Computed effects of edits to an antibody Fv against the RimM PRC barrel domain

The target is the PRC barrel domain of ribosome maturation factor RimM from Chromobacterium violaceum. The site spans several strands and their neighbouring loops, and the binder is an antibody Fv. Nothing here is measured: structures and binding outcomes alike are computational predictions.

Target sequence: DGEYYWADLIGLSVVNQQGETLGKVDSLLETGANDVLVVKGGDGQQRLIPFVDQYVLEVVPAEGRILVDWGLDY

Starting design: VH: QVQLVQSGAEVKKPGASVKVSCKGSGYTFTRHFLHWVRQAPGQRLEWIGEINPYNGKTYYNQKFKGRVTLTVDISASTAYMELSSLRSEDTAVYYCARLIFIDHSGIAFDVWGQGTLVTVSS VL: DVVMTQSPLSLPVTPGEPASISCRSSQSVEHTPGLNLLNWYLQKPGQSPQLLIYGASNRASGVPDRFSGSGSGTDFTLKISRVEAEDVGVYYCMQVLQAPWTFGQGTKVEIK

Modelled complex:
């Protein structure tokens, strides 16, 4: 279910394809058709990453991470 | 330069349908959601819905659900909005707009089409 | 639906003077502290809307610094420190927290 799925996403580390850590999932924002990951970096910066398969490539709970196609300066 | 160019004005009778196109250029069409917004004369802007061009997934304002269909033709970098069972109160300028996710700050429409006037009259 | 209420609806101004527009939402549009999903748009006569302010207080690219946004939660303000002739048009606030995304009624700014 979407509720417990959200809880499973909170705290996961978000890493891009270049191996750069963008931060950790702080919350989910529900917009129209898709949720948005609110990702907080270590410097307090927030990134808004749409939770769709064009940007969220892999969710790896066993490793505590999410792989994304997203840049540091988005 | 990023542009959204819409099809021309339409005059329709009540009960007909209209299909408005929105061609994107200057960016990778599938990497940004597109939204549709309308503005009836003297009225506020009204959100119609969104489409993800990557996968065609849509979400509609409940007010229009059942009458509106959003589609894309990826090969033509073009989105379409079709509104059926037209009524006089559907007379409005219809806009497409590109959604961006802005790190540290929010979500916004950064580029709008020029608008398409749809007039519904008997 | 989140109802957005602007005041005033009409704002005649003298060039060079400040202007202030209020926007209230029927429920908070702050998702997490500091993330206010509230935008301001300007629609100049005969044109499409253009983005002025996003996230309550951030100017979009190319927007002059005489425009500033402030507020949080349910109460937001757009200020123009010195109105110029090119600033005429209708200003809209818009919330993007919860679908359906909704706009205020608009505030028509015109030179008197």
């Amino acid at each position: 279910d979407g509720e417990y799925y959200w809880a499973d996403l909170i705290g996961l580390s978000v890493v891009n394809q270049q191996g750069e850590t963008l931060g950790k999932v702080d919350s989910l924002l529900e917009t129209g058709a898709n949720d948005v990951l609110v990702v907080k970096g270590g410097d307090g910066q927030q990134r808004l990453i749409p939770f769709v398969d064009q940007y969220v490539l892999e969710v790896v709970p066993a490793e505590g991470r999410i792989l994304v196609d997203w840049g540091l300066d988005y | 330069q990023v542009q959204l160019v819409q099809s021309g004005a339409e005059v329709k009778k009540p009960g007909a349908s209209v299909k408005v196109s929105c061609k994107g250029s200057g960016y990778t069409f599938t990497r940004h959601f597109l939204h549709w917004v309308r503005q009836a004369p003297g009225q506020r802007l009204e959100w119609i819905g969104e489409i993800n061009p990557y996968n065609g997934k849509t979400y509609y304002n409940q007010k229009f659900k059942g009458r509106v269909t959003l589609t894309v033709d990826i090969s033509a970098s073009t989105a379409y909005m079709e509104l059926s069972s037209l009524r006089s109160e559907d007379t409005a300028v219809y806009y497409c707009a590109r959604l961006i996710f802005i790190d540290h700050s929010g979500i916004a429409f950064d580029v709008w089409g020029q608008g398409t006037l749809v007039t519904v009259s008997s | 639906d989140v109802v957005m209420t602007q005041s005033p609806l009409s704002l005649p101004v003298t060039p060079g003077e400040p202007a202030s527009i209020s926007c209230r939402s029927s429920q908070s549009v702050e998702h997490t502290p500091g993330l206010n999903l509230l935008n301001w748009y300007l629609q100049k006569p005969g044109q499409s809307p253009q983005l002025l302010i996003y996230g309550a207080s951030n100017r979009a690219s190319g927007v002059p610094d005489r425009f500033s946004g402030s507020g949080s939660g349910t109460d937001f303000t757009l200020k123009i420190s010195r109105v110029e002739a090119e600033d005429v048009g209708v200003y809209y606030c818009m919330q993007v927290l919860q679908a359906p995304w909704t706009f205020g009624q608009g505030t028509k700014v015109e030179i008197k």

Numbering is sequential along each chain and follows no antibody scheme. Binder residues are marked heavy or light. At the start, CDR-H3 covers a hydrophobic patch at target V36, P50 and W70 and reaches the strand from Q45 to L48. CDR-H1 and CDR-H2 meet target Q54, CDR-L1 lies against target S27 to L29, and both chains approach the target loop from T31 to N34. Each step edits the parent, meaning the best design so far, and is compared with it. Only improvements are carried forward.

1. Carrying heavy F101V/G106F, the binder is predicted to bind far worse than the parent. Heavy F101 in CDR-H3 rests against target V36, P50 and W70, whereas valine reaches only W70. Heavy 106 grazes target L48 with either residue. The pose shifts, and nearby contacts with target Q45, R47 and Y74 are lost. Valine probably underfills the hydrophobic patch, though replacing glycine may also distort the loop.

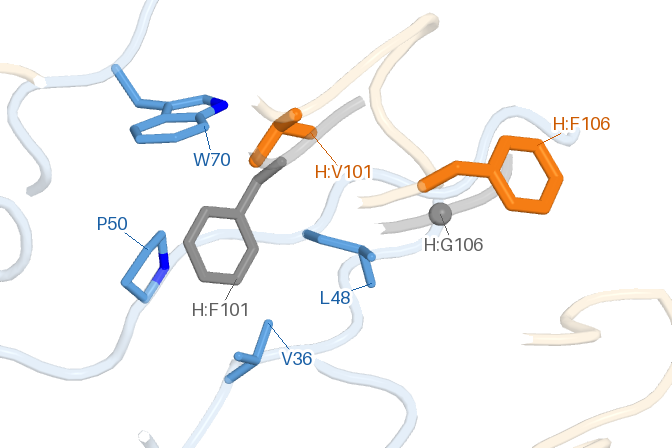
Heavy F101V/G106F with target V36, L48, P50 and W70, showing old side chains in gray, new ones in orange and target residues in blue. In every panel, a dashed line is a polar contact in that particular model; the text goes by what most predictions agree on, which may be fewer bonds.

2. According to the prediction, heavy N52S/Y54T/G106H makes the binder far worse at holding the target. In the parent's CDR-H2, heavy N52 hydrogen bonds to target Q54 and heavy Y54 lies against it. Shorter side chains may fall short of that glutamine, but the variant cannot be placed reliably, and the CDR-H3 histidine could also contribute.

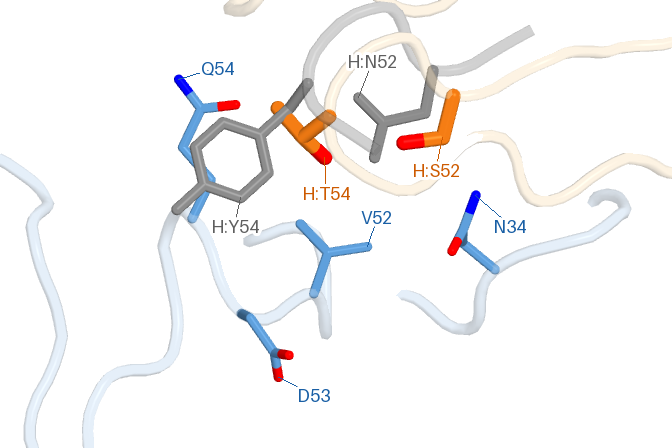
Heavy N52S/Y54T with target N34, V52, D53 and Q54.

3. With heavy T30N/Y59L, predicted binding is essentially unaffected. Heavy 30 in CDR-H1 bonds to target Q54 through its backbone, which asparagine preserves. Leucine at heavy 59 in CDR-H2 covers target G32 and A33 as tyrosine does, suggesting that these small residues need no aromatic partner. The parent stays.

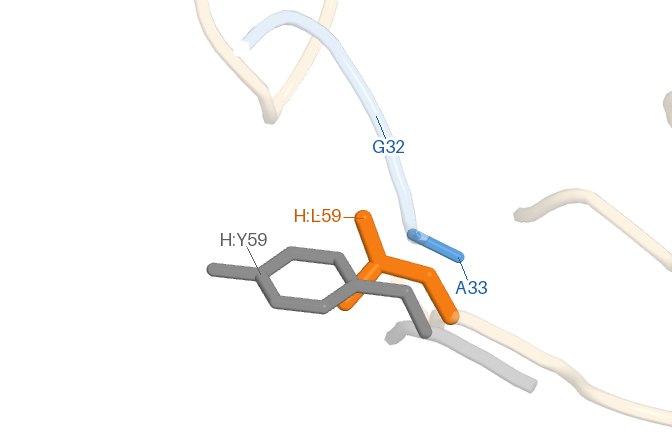
Heavy Y59L with target G32 and A33.

4. Heavy Y59I/F101N with light L35V is flagged for a large predicted affinity loss. In the parent, heavy Y59 covers target G32 and A33, heavy F101 fills the hydrophobic patch, and light L35 in CDR-L1 meets target V38 and L48. No dependable structure emerges for the variant. A polar amide on the patch is a plausible cost, but the edits are not separated.

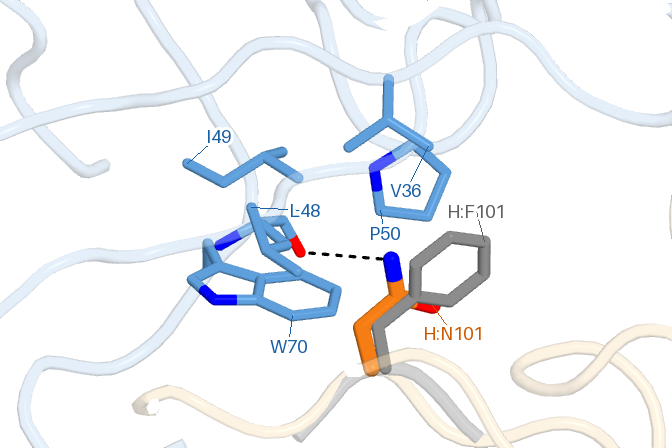
Heavy F101N with target V36, L48, I49, P50 and W70.

5. Carrying heavy T58V and light W101N, the binder is expected to bind like the parent. Heavy 58 in CDR-H2 has no lasting target contact in either form. In CDR-L3, asparagine gives up the tryptophan's packing against target T31, so that contact appears dispensable in this parent.

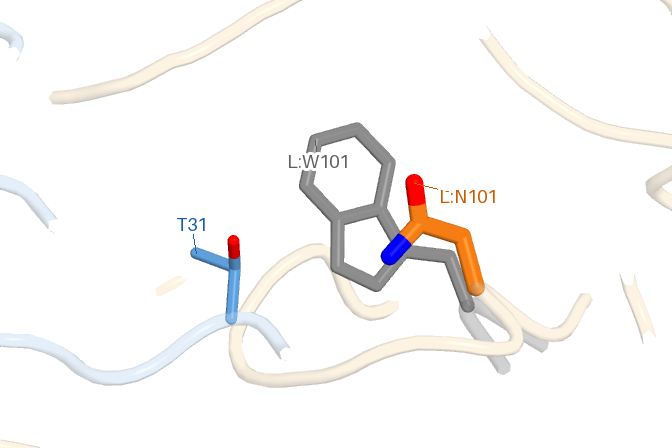
Light W101N with target T31.

6. According to the prediction, heavy D103S makes the binder better at holding the target. This CDR-H3 aspartate forms a salt bridge with target R47, lies against R47 and Y74, and bonds to the L48 backbone. Serine instead makes a backbone-to-backbone hydrogen bond with target Y74, while bonding to the target Q46 backbone passes from heavy H104 to heavy S105. Stripping water from the aspartate may cost more than its salt bridge repays. This design becomes the parent.

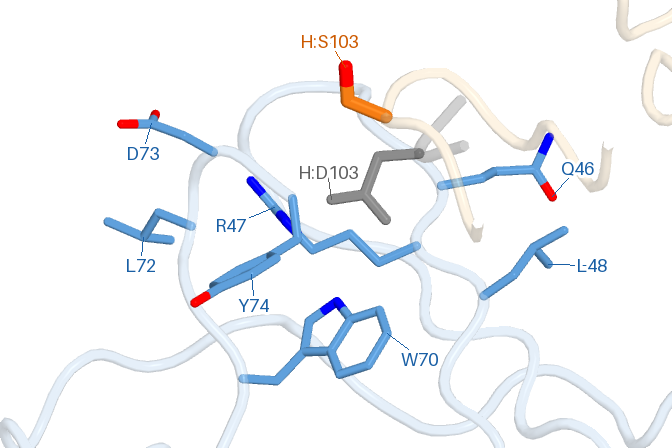
Heavy D103S with target Q46, R47, L48, W70 and Y74.

7. With heavy H104P, computed binding is about unchanged. Histidine's hydrogen bond to target Q45 gives way to a backbone bond with Q46, and heavy S105 loses its own bond to target Q46. This part of CDR-H3 apparently tolerates a rigid residue, but the edit is not kept.

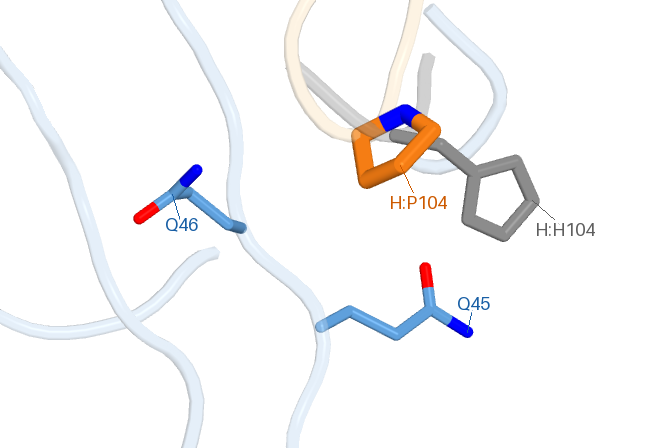
Heavy H104P with target Q45 and Q46.

8. Light P33Y is flagged for a predicted affinity loss. The CDR-L1 proline only brushes target Q46, and tyrosine finds no stable partner, while hydrogen bonds rearrange along CDR-H3. The contacts do not clearly explain the loss, although proline may help shape its loop.

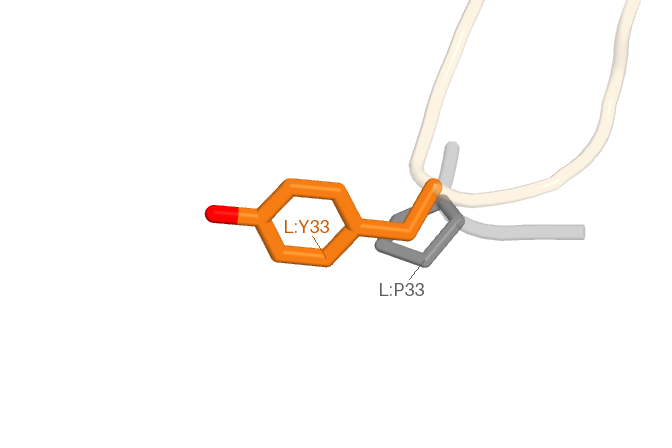
Light P33Y, with no target residue near enough to draw.

9. Carrying heavy H104Y and light H31F, the binder is predicted to bind far worse than the parent. Light H31 in CDR-L1 hydrogen bonds to target S27 and the L28 backbone. Phenylalanine lies against target S27, L28, L29 and V38 but cannot form those bonds. Heavy Y104 trades the bond to target Q45 for packing and a backbone bond to Q46. Since step 7 loses the Q45 bond harmlessly, unpartnered polar groups under light F31 are the likelier cause.

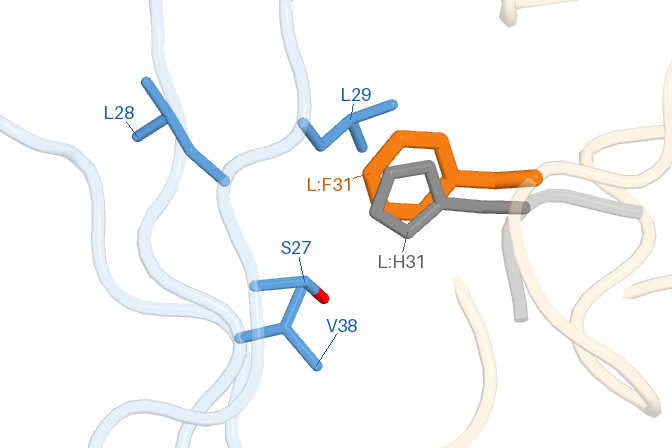
Light H31F with target S27, L28, L29 and V38.

10. According to the prediction, heavy H104N leaves the binder no better or worse at holding the target. Asparagine only skims target Q45 and Q46, again suggesting that histidine's bond to Q45 contributes little.

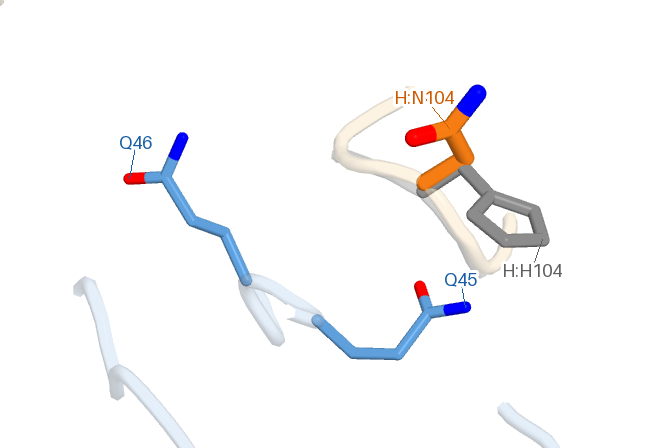
Heavy H104N with target Q45 and Q46.

11. With heavy G106L and light L97F, modelled binding suffers. Both positions stay in marginal contact, heavy 106 with target L48 and light 97, in CDR-L3, with target E30 and T31. Elsewhere, contacts are gained at target Y74 and lost at V52 and Q46. Added bulk may displace the loops, but no clear cause emerges.

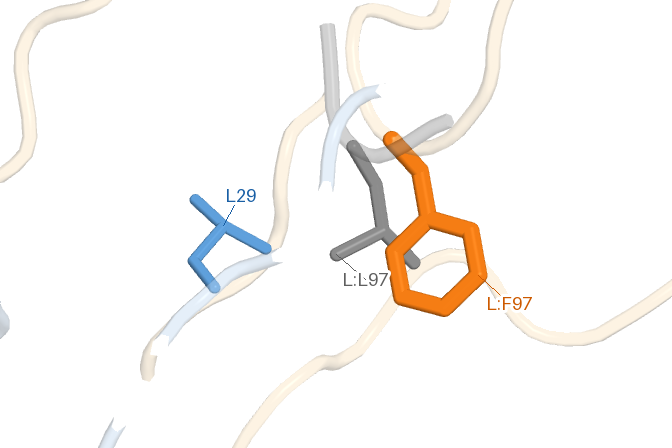
Light L97F with target L29.

12. Heavy E50M/F101I is flagged for a large predicted affinity loss. In the parent, heavy E50 in CDR-H2 touches target A33 and hydrogen bonds to N34, while heavy F101 spans target V36, L48, P50 and W70. The variant's placement is too uncertain to assign contacts. Methionine is unlikely to replace that bond, and isoleucine lacks the ring's broad face, so either could be responsible.

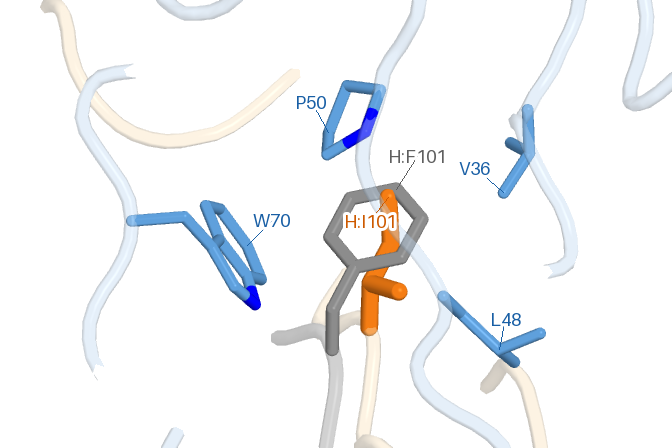
Heavy F101I with target V36, L48, P50 and W70.

13. Carrying heavy N52D/H104R, the binder is expected to bind worse than the parent. Heavy R104 keeps the bond to target Q45, adding packing there and a backbone bond to Q46. Heavy D52 loses the bond to target Q54 and merely grazes V52. Aspartate adds charge and lacks asparagine's hydrogen bond donor, making it the more plausible liability.

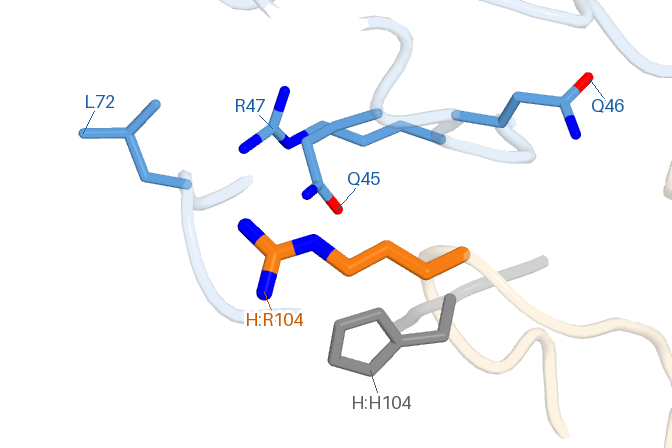
Heavy H104R with target Q45, Q46, R47 and L72.

14. According to the prediction, heavy N52L with light Q98Y weakens the binder's hold. Leucine exchanges the bond to target Q54 for nonpolar contact with V52, while light 98 in CDR-L3 stays at the fringe of target T31. Packing seems a poor substitute for the amide's bond, though neither edit is tested alone.

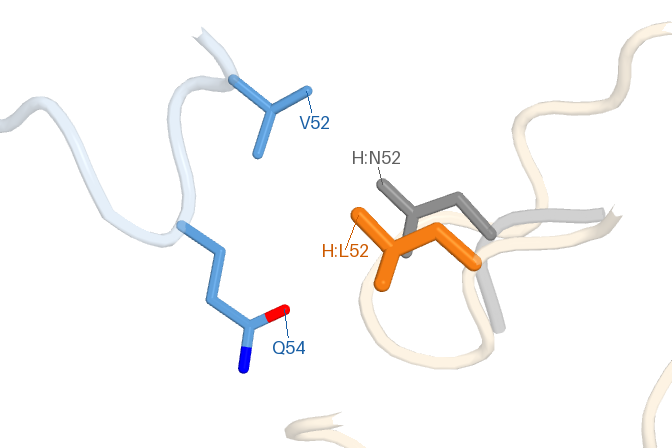
Heavy N52L with target V52 and Q54.

15. With heavy H104P/S105G and light A60F, predicted binding improves. Heavy P104 gives up the bond to target Q45. Heavy S105 bonds to the target Q46 backbone and touches L48, whereas glycine pairs with Q46 backbone to backbone. Light 60 in CDR-L2 makes no persistent contact, and light W101 gains a bond to the target T31 backbone. Proline alone is neutral in step 7, so an adjacent glycine may allow a better turn, but an indirect effect of light F60 remains possible. All three edits enter the parent.

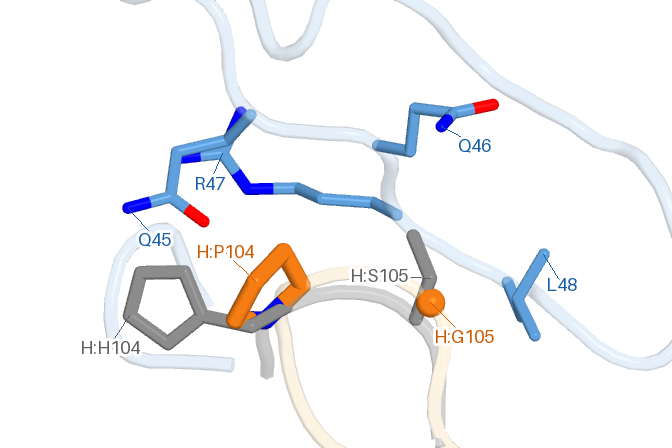
Heavy H104P/S105G with target Q45, Q46, R47 and L48.

16. Heavy I102P with light W101F is flagged for a predicted affinity gain. Light F101 loses tryptophan's bond to the target T31 backbone but sits against both T31 and A33. Heavy 102 only brushes target Y74 before and after, and heavy F101 loses contact with target V36. The smaller ring may fit the target loop better, or proline may stiffen CDR-H3 usefully. Both edits are carried forward.

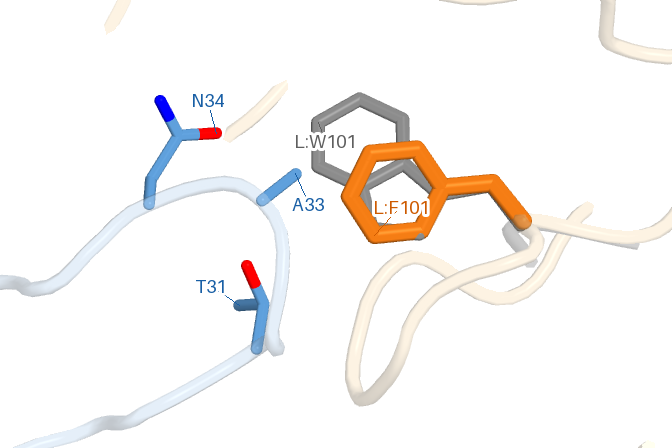
Light W101F with target T31, A33 and N34.

17. Carrying light L37N/F101I, the binder is predicted to bind worse than the parent. Asparagine in CDR-L1 largely gives up leucine's hydrophobic contact with target L29, and isoleucine loses the ring's contacts with target T31 and A33. Either may matter, although step 5 tolerates losing the ring in an earlier parent.

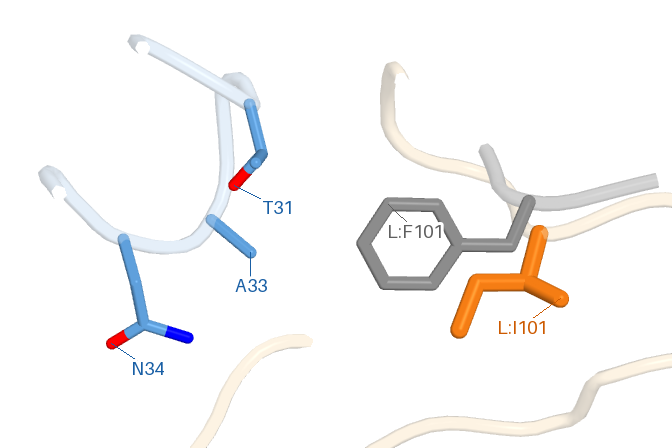
Light F101I with target T31, A33 and N34.

18. According to the prediction, heavy H32I/F101L makes the binder worse at holding the target. Heavy 32 in CDR-H1 stays in slight contact with target Y55 and Y74. Heavy L101 retains target L48, P50 and W70 but loses the packing and backbone bond with Y74, and other binder residues lose contact with target A33 and L48. Leucine probably covers too little of the patch, though the CDR-H1 edit may contribute.

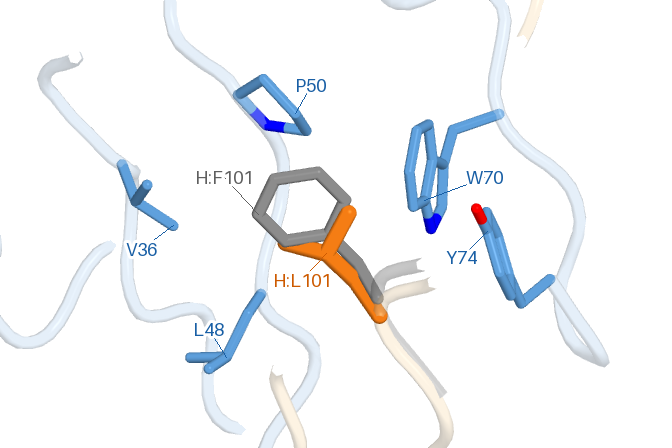
Heavy F101L with target V36, L48, P50, W70 and Y74.

The best design comes from step 16 and carries heavy I102P/D103S/H104P/S105G and light A60F/W101F. It is predicted to bind far better than the start, and its interface is modelled with confidence.

Final design: VH: QVQLVQSGAEVKKPGASVKVSCKGSGYTFTRHFLHWVRQAPGQRLEWIGEINPYNGKTYYNQKFKGRVTLTVDISASTAYMELSSLRSEDTAVYYCARLIFPSPGGIAFDVWGQGTLVTVSS VL: DVVMTQSPLSLPVTPGEPASISCRSSQSVEHTPGLNLLNWYLQKPGQSPQLLIYGASNRFSGVPDRFSGSGSGTDFTLKISRVEAEDVGVYYCMQVLQAPFTFGQGTKVEIK

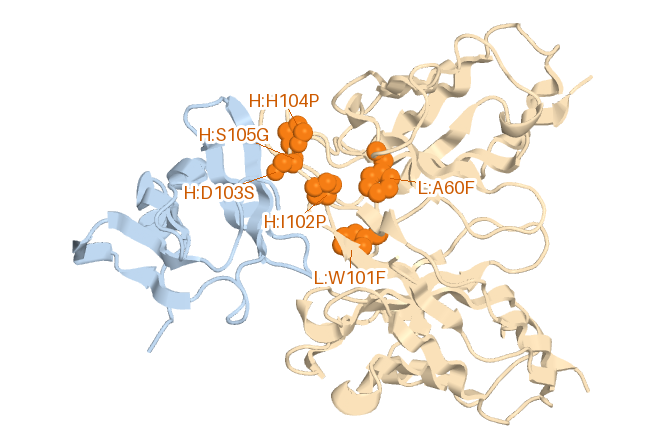
The final complex, with the target in pale blue, the binder in pale orange and side chains that differ from the start as orange spheres.

The predictions favor phenylalanine at heavy 101 across target L48, P50, W70 and Y74, and leucines at light 35 and 37 against target V38, L48 and L29. Around this hydrophobic centre they favor hydrogen bonding side chains: light H31 for target S27 and L28, heavy E50 for target N34, and heavy N52 for target Q54. Heavy R31 also forms a salt bridge with target D69, though no step tests it.

In CDR-H3, the predictions prefer serine to aspartate at heavy 103, the only gain traced to a single edit. The best design adds prolines at heavy 102 and 104, a glycine at heavy 105 that pairs with the target Q46 backbone, and phenylalanine at light 101 against target T31 and A33. The predictions disfavor tyrosine at light 33. On the less direct evidence of combined edits, they also argue against smaller or polar residues at heavy 101, bulk at heavy 106, and trading the hydrogen bonds of light H31 or heavy N52 for nonpolar contact.